# Nanobody mutations at a helix-and-loop surface of a copper chaperone

The binder covers a patch of a Eubacteriales copper chaperone where two helical stretches and their neighbouring loops present aliphatic side chains, accessible backbone and several charged groups. All structures and binding effects described here are model predictions, not experimental findings.

Target sequence: MKEIIMELEDLSCPVCAQKVNDALKNVAGVENVDVSFNTGRAKVKFDPDRQSQDEIKKLVEKLGYGVKSIK

Starting nanobody: QVQLQESGGGLVQAGGSLRLSCAASGSDLSFHTMGWYRQAPGKEREFVAGIDFIDNTDYADSVKGRFTISRDNAKNTVYLQMNSLKPEDTAVYYCAVAKRILLRIGELREEDFAYWGQGTQVTVSS

Co-folded model of the target and the binder:
């Protein structure tokens, strides 16, 4: 399993954070998601053989949130 | 909730062609893997074709080279072009959409499909 923390732009409300959280939890190969509007961060645990960091980033960007960095 | 509506079925002579459409409403499916299944009377439902979110495809051996799956994300629609039809292709064809997003075609299983259309009848006469 691989774990990443994405620092997101413009994640300013609990409803927005919940929508991102629900979408990420629905991604194939993702096991755990924690999205916080307070910190603007999304922590995602996923299987690197089944999913890629790049596709997860593209999903978040398509949902309307910039990704400043990934650790 | 996702709603799926198939169309394009009908009666066709062997060797003919049909194009099935599956229009989706209720959610944007551009991140979803979608597929076609079919069920002939007295038989179990079987996989026909699938297409994932990056347009990689898979086909049942019995239809490979004759059927082509495609999608149009702007219209939220998936298609099945069926050429060189045979009587054994006679079945009710079902459109289906996987619940999980970003699912690659090589990992697709029938249990991944959560949303199913009502089906459209295809009848191929000899």
């Amino acid at each position: 399993m691989k774990e990443i923390i994405m620092e997101l732009e413009d994640l300013s409300c609990p409803v927005c954070a919940q929508k991102v959280n629900d979408a990420l939890k629905n991604v194939a190969g993702v096991e755990n998601v924690d999205v916080s509007f307070n910190t603007g961060r999304a922590k995602v645990k996923f299987d690197p053989d089944r999913q890629s960091q790049d596709e997860i980033k593209k999903l978040v960007e398509k949902l309307g949130y910039g990704v400043k960095s990934i650790k | 909730q996702v709603q799926l509506q198939e169309s394009g079925g009908g009666l066709v002579q062997a060797g003919g062609s049909l194009r099935l459409s599956c229009a989706a409403s209720g959610s944007d499916l551009s991140f979803h893997t979608m597929g076609w299944y079919r069920q002939a009377p007295g038989k179990e439902r079987e996989f026909v074709a699938g297409i994932d979110f990056i347009d990689n495809t898979d086909y049942a051996d019995s239809v490979k080279g004759r059927f082509t799956i495609s999608r149009d994300n702007a219209k939220n629609t998936v298609y099945l072009q069926m050429n060189s039809l045979k009587p054994e292709d006679t079945a009710v064809y079902y459109c289906a959409v996987a619940k999980r997003i970003l699912l690659r075609i090589g990992e697709l299983r029938e249990e991944d499909f959560a949303y199913w259309g009502q089906g459209t009848q295809v009848t191929v006469s000899s």

Numbering runs sequentially along each chain and follows no antibody scheme. Every mutation is in the binder, and each variant is built on and compared with the running best.

## R100->E

R100, in CDR3, hydrogen-bonds to the backbone of target V27. R100->E is predicted to help binding and is carried forward. The glutamate rests against target A28 and forms a salt bridge with R50, so removing a positive charge near that arginine may be favorable.

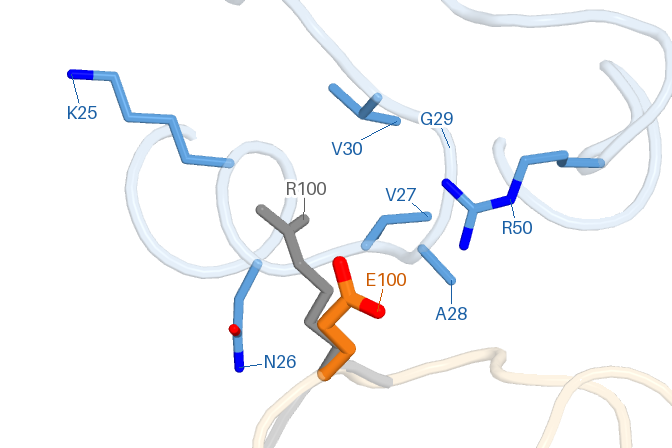
R100->E near target V27, A28 and R50, with the old side chain gray, the new one orange and target residues blue. Here and below, any dashes link polar atoms that lie close in one sampled model; the discussion ignores those that don't recur across predictions.

## I54->N/E100->Q/E110->D

I54, in CDR2, grazes target E55. In CDR3, E100 contacts target A28 and R50, while E110 has no steady partner. The computed verdict is beneficial, and all three mutations are kept. N54 hydrogen-bonds to target E55, Q100 retains A28 without the salt bridge, and D110 remains unengaged. An amide plausibly suits the target carboxylate better than a hydrocarbon does, although its contribution is not isolated.

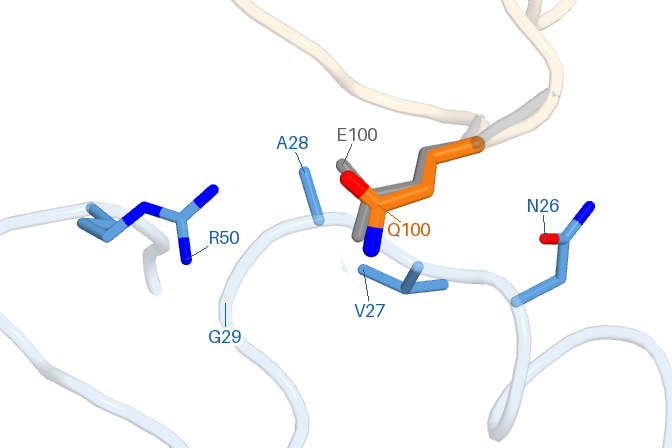
E100->Q beside target A28 and R50.

## L103->D

L103, in CDR3, lies against target A28. Following L103->D, predicted binding is greatly reduced. The aspartate only brushes target A28 and R50, and binder E107 loses its packing and salt bridge with R50. A short, charged side chain probably cannot replace leucine's nonpolar cover over the alanine.

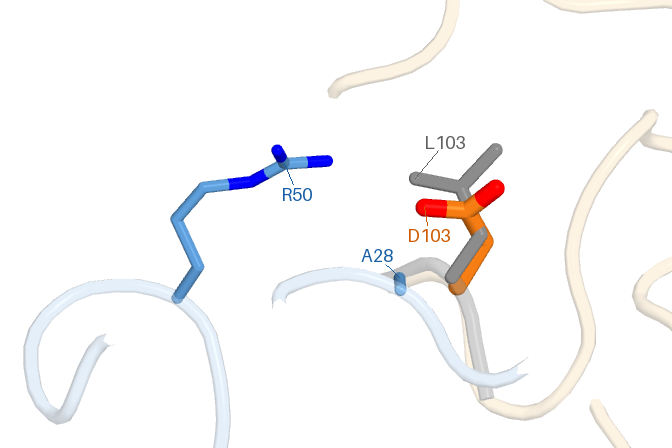
L103->D with target A28 and R50.

## F31->L/F53->S/Q100->E

F31, in CDR1, rests on target L59 and K62; F53, in CDR2, on E55; and Q100 on A28. The combination is predicted to hurt binding severely. L31 scarcely reaches its partners and S53 has no steady contact, although E100 regains the bridge to target R50. Since glutamate served in an earlier running best, the missing aromatic rings are the likelier cause.

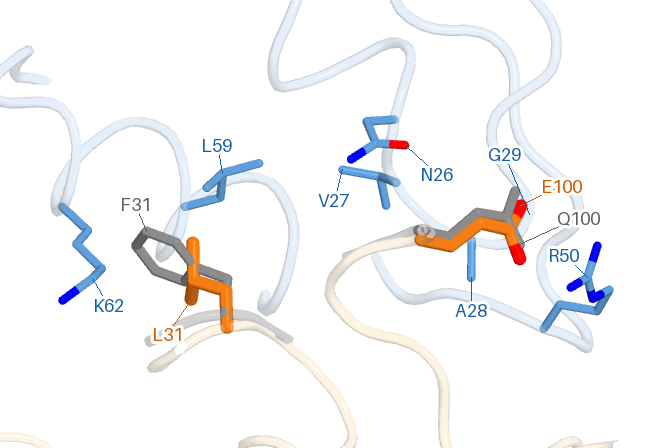
Q100->E and F31->L with target A28, R50, L59 and K62.

## I101->V/L102->V/R104->P

In CDR3, I101 pairs its backbone with those of target N26 and A28 and contacts V27 and L59. L102 nestles against target V27, Q51, E55 and L59, with a backbone hydrogen bond to Q51. R104 lies along target R50 and hydrogen-bonds to the backbone of D49 and R50.

The modelled verdict is strongly detrimental. No reliable binding geometry emerges, so new contacts cannot be assigned. The valines may fall short of the surface, and proline may distort the loop.

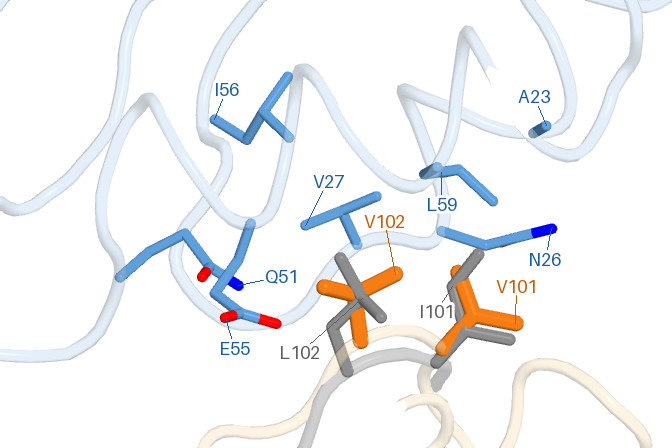
I101->V and L102->V with target V27, Q51, E55 and L59.

## D55->G/Q100->N/I101->V

Binder D55, in CDR2, has no steady contact, Q100 touches target A28, and the I101 side chain meets V27 and L59. Following these mutations, computed binding falls sharply. G55 stays unengaged and N100 retains A28. V101 keeps its backbone pairing but loses target L59, and binder K99 loses its backbone hydrogen bond to N26. Valine's shorter reach is a plausible cause, though the other mutations may contribute.

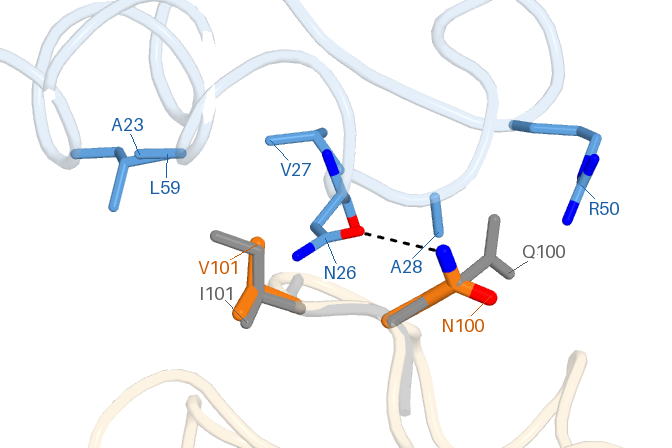
I101->V and Q100->N with target N26, V27, A28 and L59.

## F53->Y/L102->Y

F53 leans on target E55, and L102 sits among V27, Q51, E55 and L59. The tyrosines are predicted to hurt binding substantially. Y102 keeps its backbone bond but no longer packs against target V27 or Q51. Y53 only skims E55, and binder N54 loses its hydrogen bond there. The bulkier side chains may prevent close seating.

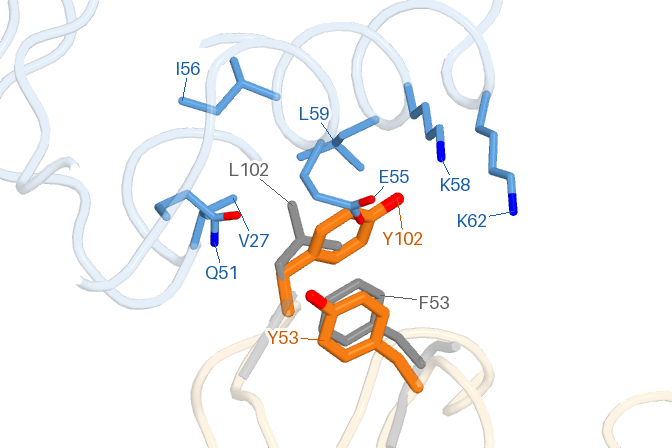
L102->Y and F53->Y with target V27, Q51, E55 and L59.

## L102->E/R104->L

L102 covers the patch around target V27 and L59, while R104 holds the backbone of D49 and R50. The predicted effect is strongly detrimental, and the binder cannot be placed with confidence. Likely liabilities are a charge on a nonpolar patch and the loss of arginine's hydrogen-bond donors.

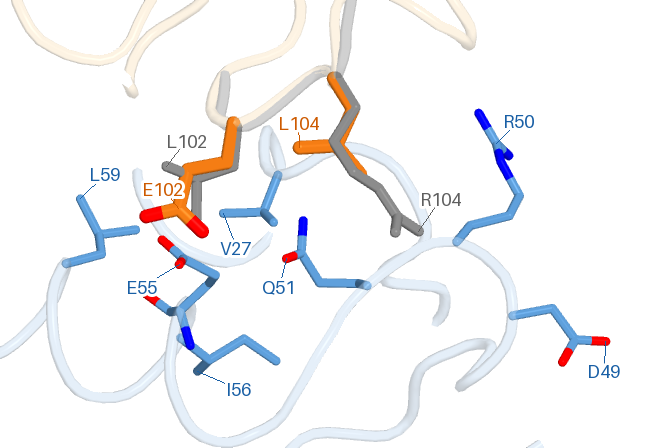
L102->E and R104->L with target V27, D49, R50 and L59.

## H32->F/N54->Y

H32, in CDR1, has no persistent contact, and N54 hydrogen-bonds to target E55. After both mutations, modelled binding is much weaker. Y54 still bonds to E55 and also packs against it, while binder F53 loses that packing. The tyrosine may displace its neighbour, or F32 may alter CDR1, but the contacts do not readily explain so large a drop.

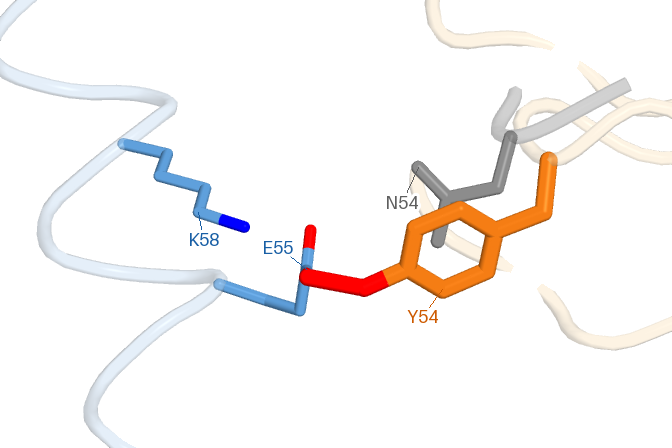
N54->Y with target E55 and K58.

## I101->L

I101 contacts target V27 and L59 and pairs with the backbone of N26 and A28. I101->L appears roughly binding-neutral in the prediction, and the running best keeps isoleucine. Leucine preserves all these interactions and also reaches target A23, suggesting that the site accepts either shape of this hydrophobic side chain.

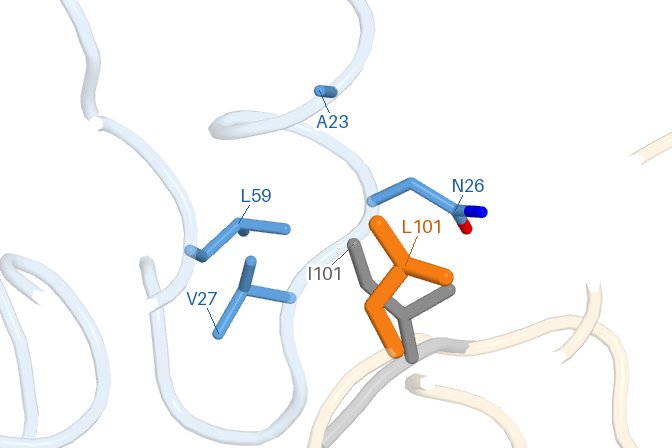
I101->L with target A23, N26, V27 and L59.

## G106->R/E107->D

In CDR3, G106 has no steady partner, and E107 packs against target R50 and forms a salt bridge with it. The computed verdict is beneficial, making this the running best. R106 makes no lasting contact and D107 only grazes R50, so the contacts do not explain the gain. Replacing glycine might restrain the loop.

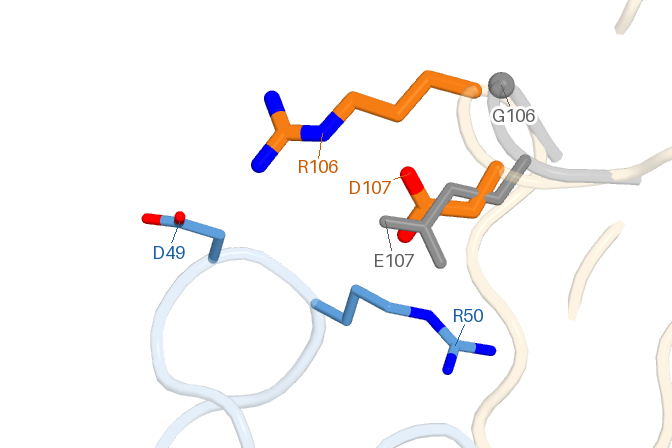
E107->D and G106->R with target D49 and R50.

## I101->Q/L102->V/R104->K

I101 and L102 both cover target V27 and L59, and R104 bonds to the backbone of D49 and R50. Following the substitutions, expected binding drops steeply, with no dependable bound arrangement. Added polarity at 101, shorter reach at 102 and loss of the guanidinium group at 104 could each contribute.

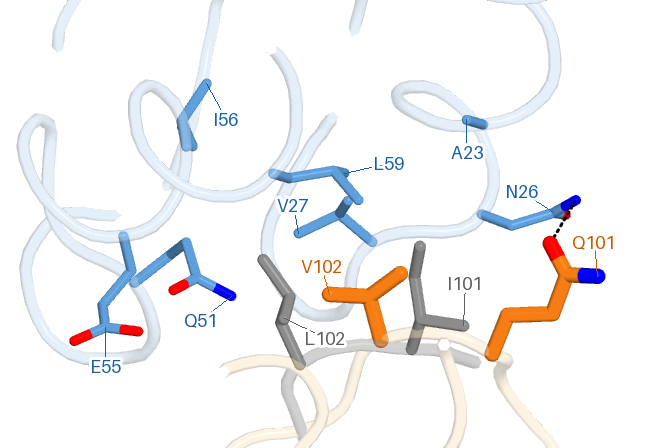
L102->V and I101->Q with target V27, E55 and L59.

## I101->M/L103->E

I101 rests on target V27 and L59, and L103 on A28. This pair is predicted to hurt binding greatly. Yet M101 keeps the existing interactions and adds target A23, while E103 retains A28 and bridges to R50. Binder Q100 and L102 also gain contact with target V27 and Q51, respectively. These contacts leave the loss unexplained, although ordering flexible side chains or partly burying a carboxylate could be costly.

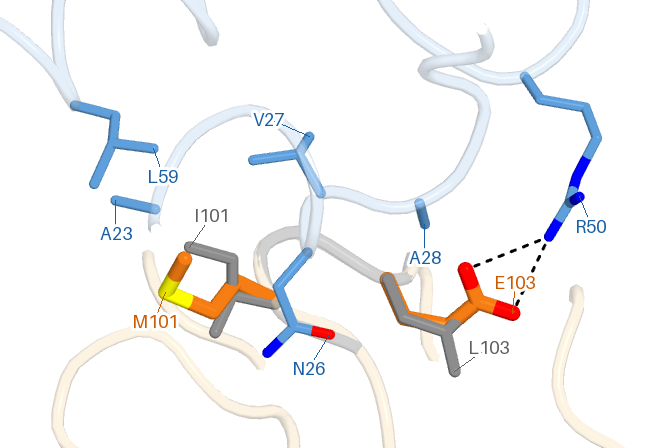
I101->M and L103->E with target A23, A28, R50 and L59.

## L102->G

In the running best, L102 contacts target V27, E55 and L59, and its backbone bonds to Q51. The modelled verdict is strongly detrimental. Glycine retains only the backbone bond. Because this mutation stands alone, it is the clearest sign that leucine's packing matters, though extra loop flexibility may add to the penalty.

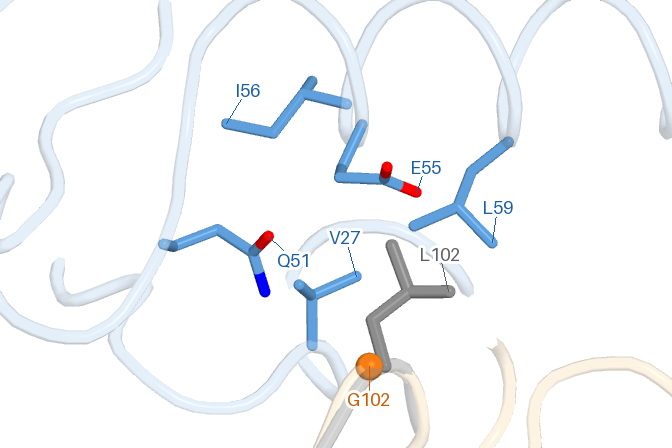
L102->G with target V27, Q51, E55 and L59.

## F53->V/I101->T/L103->G

F53 touches target E55, I101 covers V27 and L59, and L103 covers A28. Following these mutations, predicted binding is far weaker, and the binder shifts. V53 meets target L59, T101 turns to A23 and N26 and loses backbone pairing with A28, and G103 makes only glancing contact. Binder F31 leaves target L59 and K62 for L63, K99 loses its bond to N26, and binder D52 approaches the like-charged E55. Reduced hydrophobic bulk probably lets the interface slip.

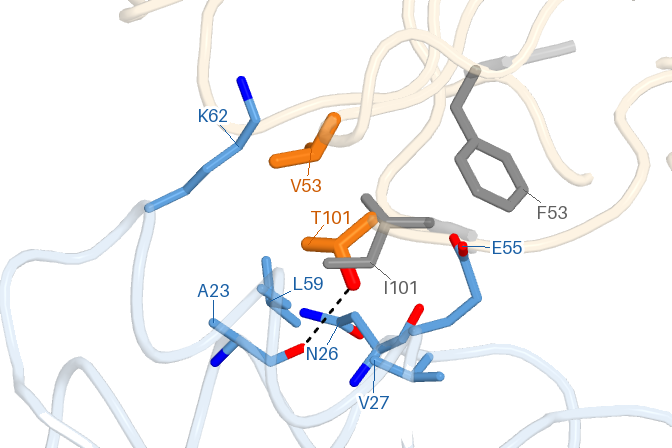
I101->T and F53->V with target A23, N26, E55 and L59.

## L102->G/F113->N

L102 lies against target V27, E55 and L59, whereas F113, later in CDR3, has no steady target contact. The pair is predicted to hurt binding severely, and no trustworthy placement results. L102->G alone still gives a defined complex, so F113 may support the loop from within the nanobody.

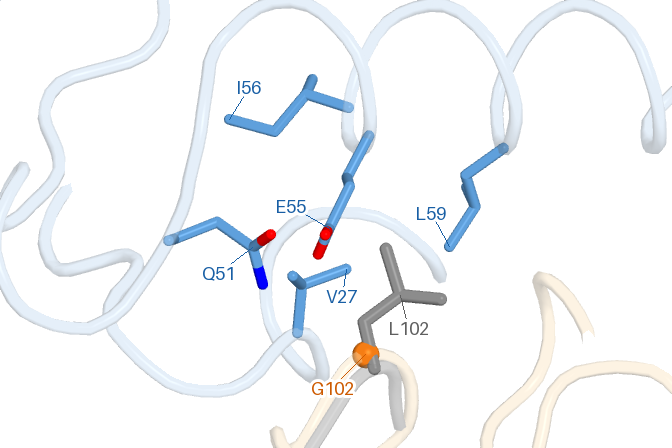
L102->G amid target V27, Q51, I56 and L59.

## Final design: I54->N/R100->Q/G106->R/E107->D/E110->D

The overall best is the variant that introduces G106->R/E107->D. It is predicted to bind far better than the starting nanobody, through a confidently modelled interface.

Final sequence: QVQLQESGGGLVQAGGSLRLSCAASGSDLSFHTMGWYRQAPGKEREFVAGIDFNDNTDYADSVKGRFTISRDNAKNTVYLQMNSLKPEDTAVYYCAVAKQILLRIRDLRDEDFAYWGQGTQVTVSS

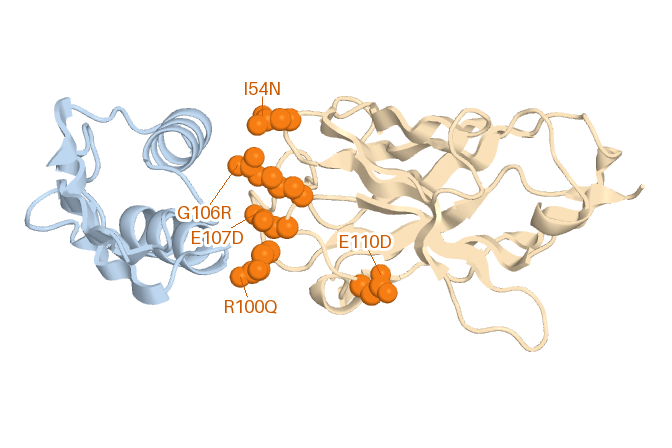
The final complex, with the target pale blue, the binder pale orange and side chains that differ from the start as orange spheres.

The predictions favor a hydrophobic CDR3 segment held by backbone hydrogen bonds to target N26, A28 and Q51. Binder position 101 suits isoleucine or leucine, reaching both V27 and L59 of the target. Leucine is preferred at 102, over the same patch, and at 103, over target A28. Binder R104 engages the backbone of target D49 and R50 and appears worth keeping, although it is never mutated alone.

Around this core, the favored design has phenylalanines at 31 and 53 against the target helix, asparagine at 54 bonding to target E55, and glutamine at 100 beside A28. These preferences rest on combined mutations and are less certain.

The predictions disfavor variants that shorten binder residues 101 to 103 or place acids at 102 or 103, as well as those that bring tyrosine against target E55. Salt bridges to target R50 appear dispensable and do not make up for lost nonpolar packing.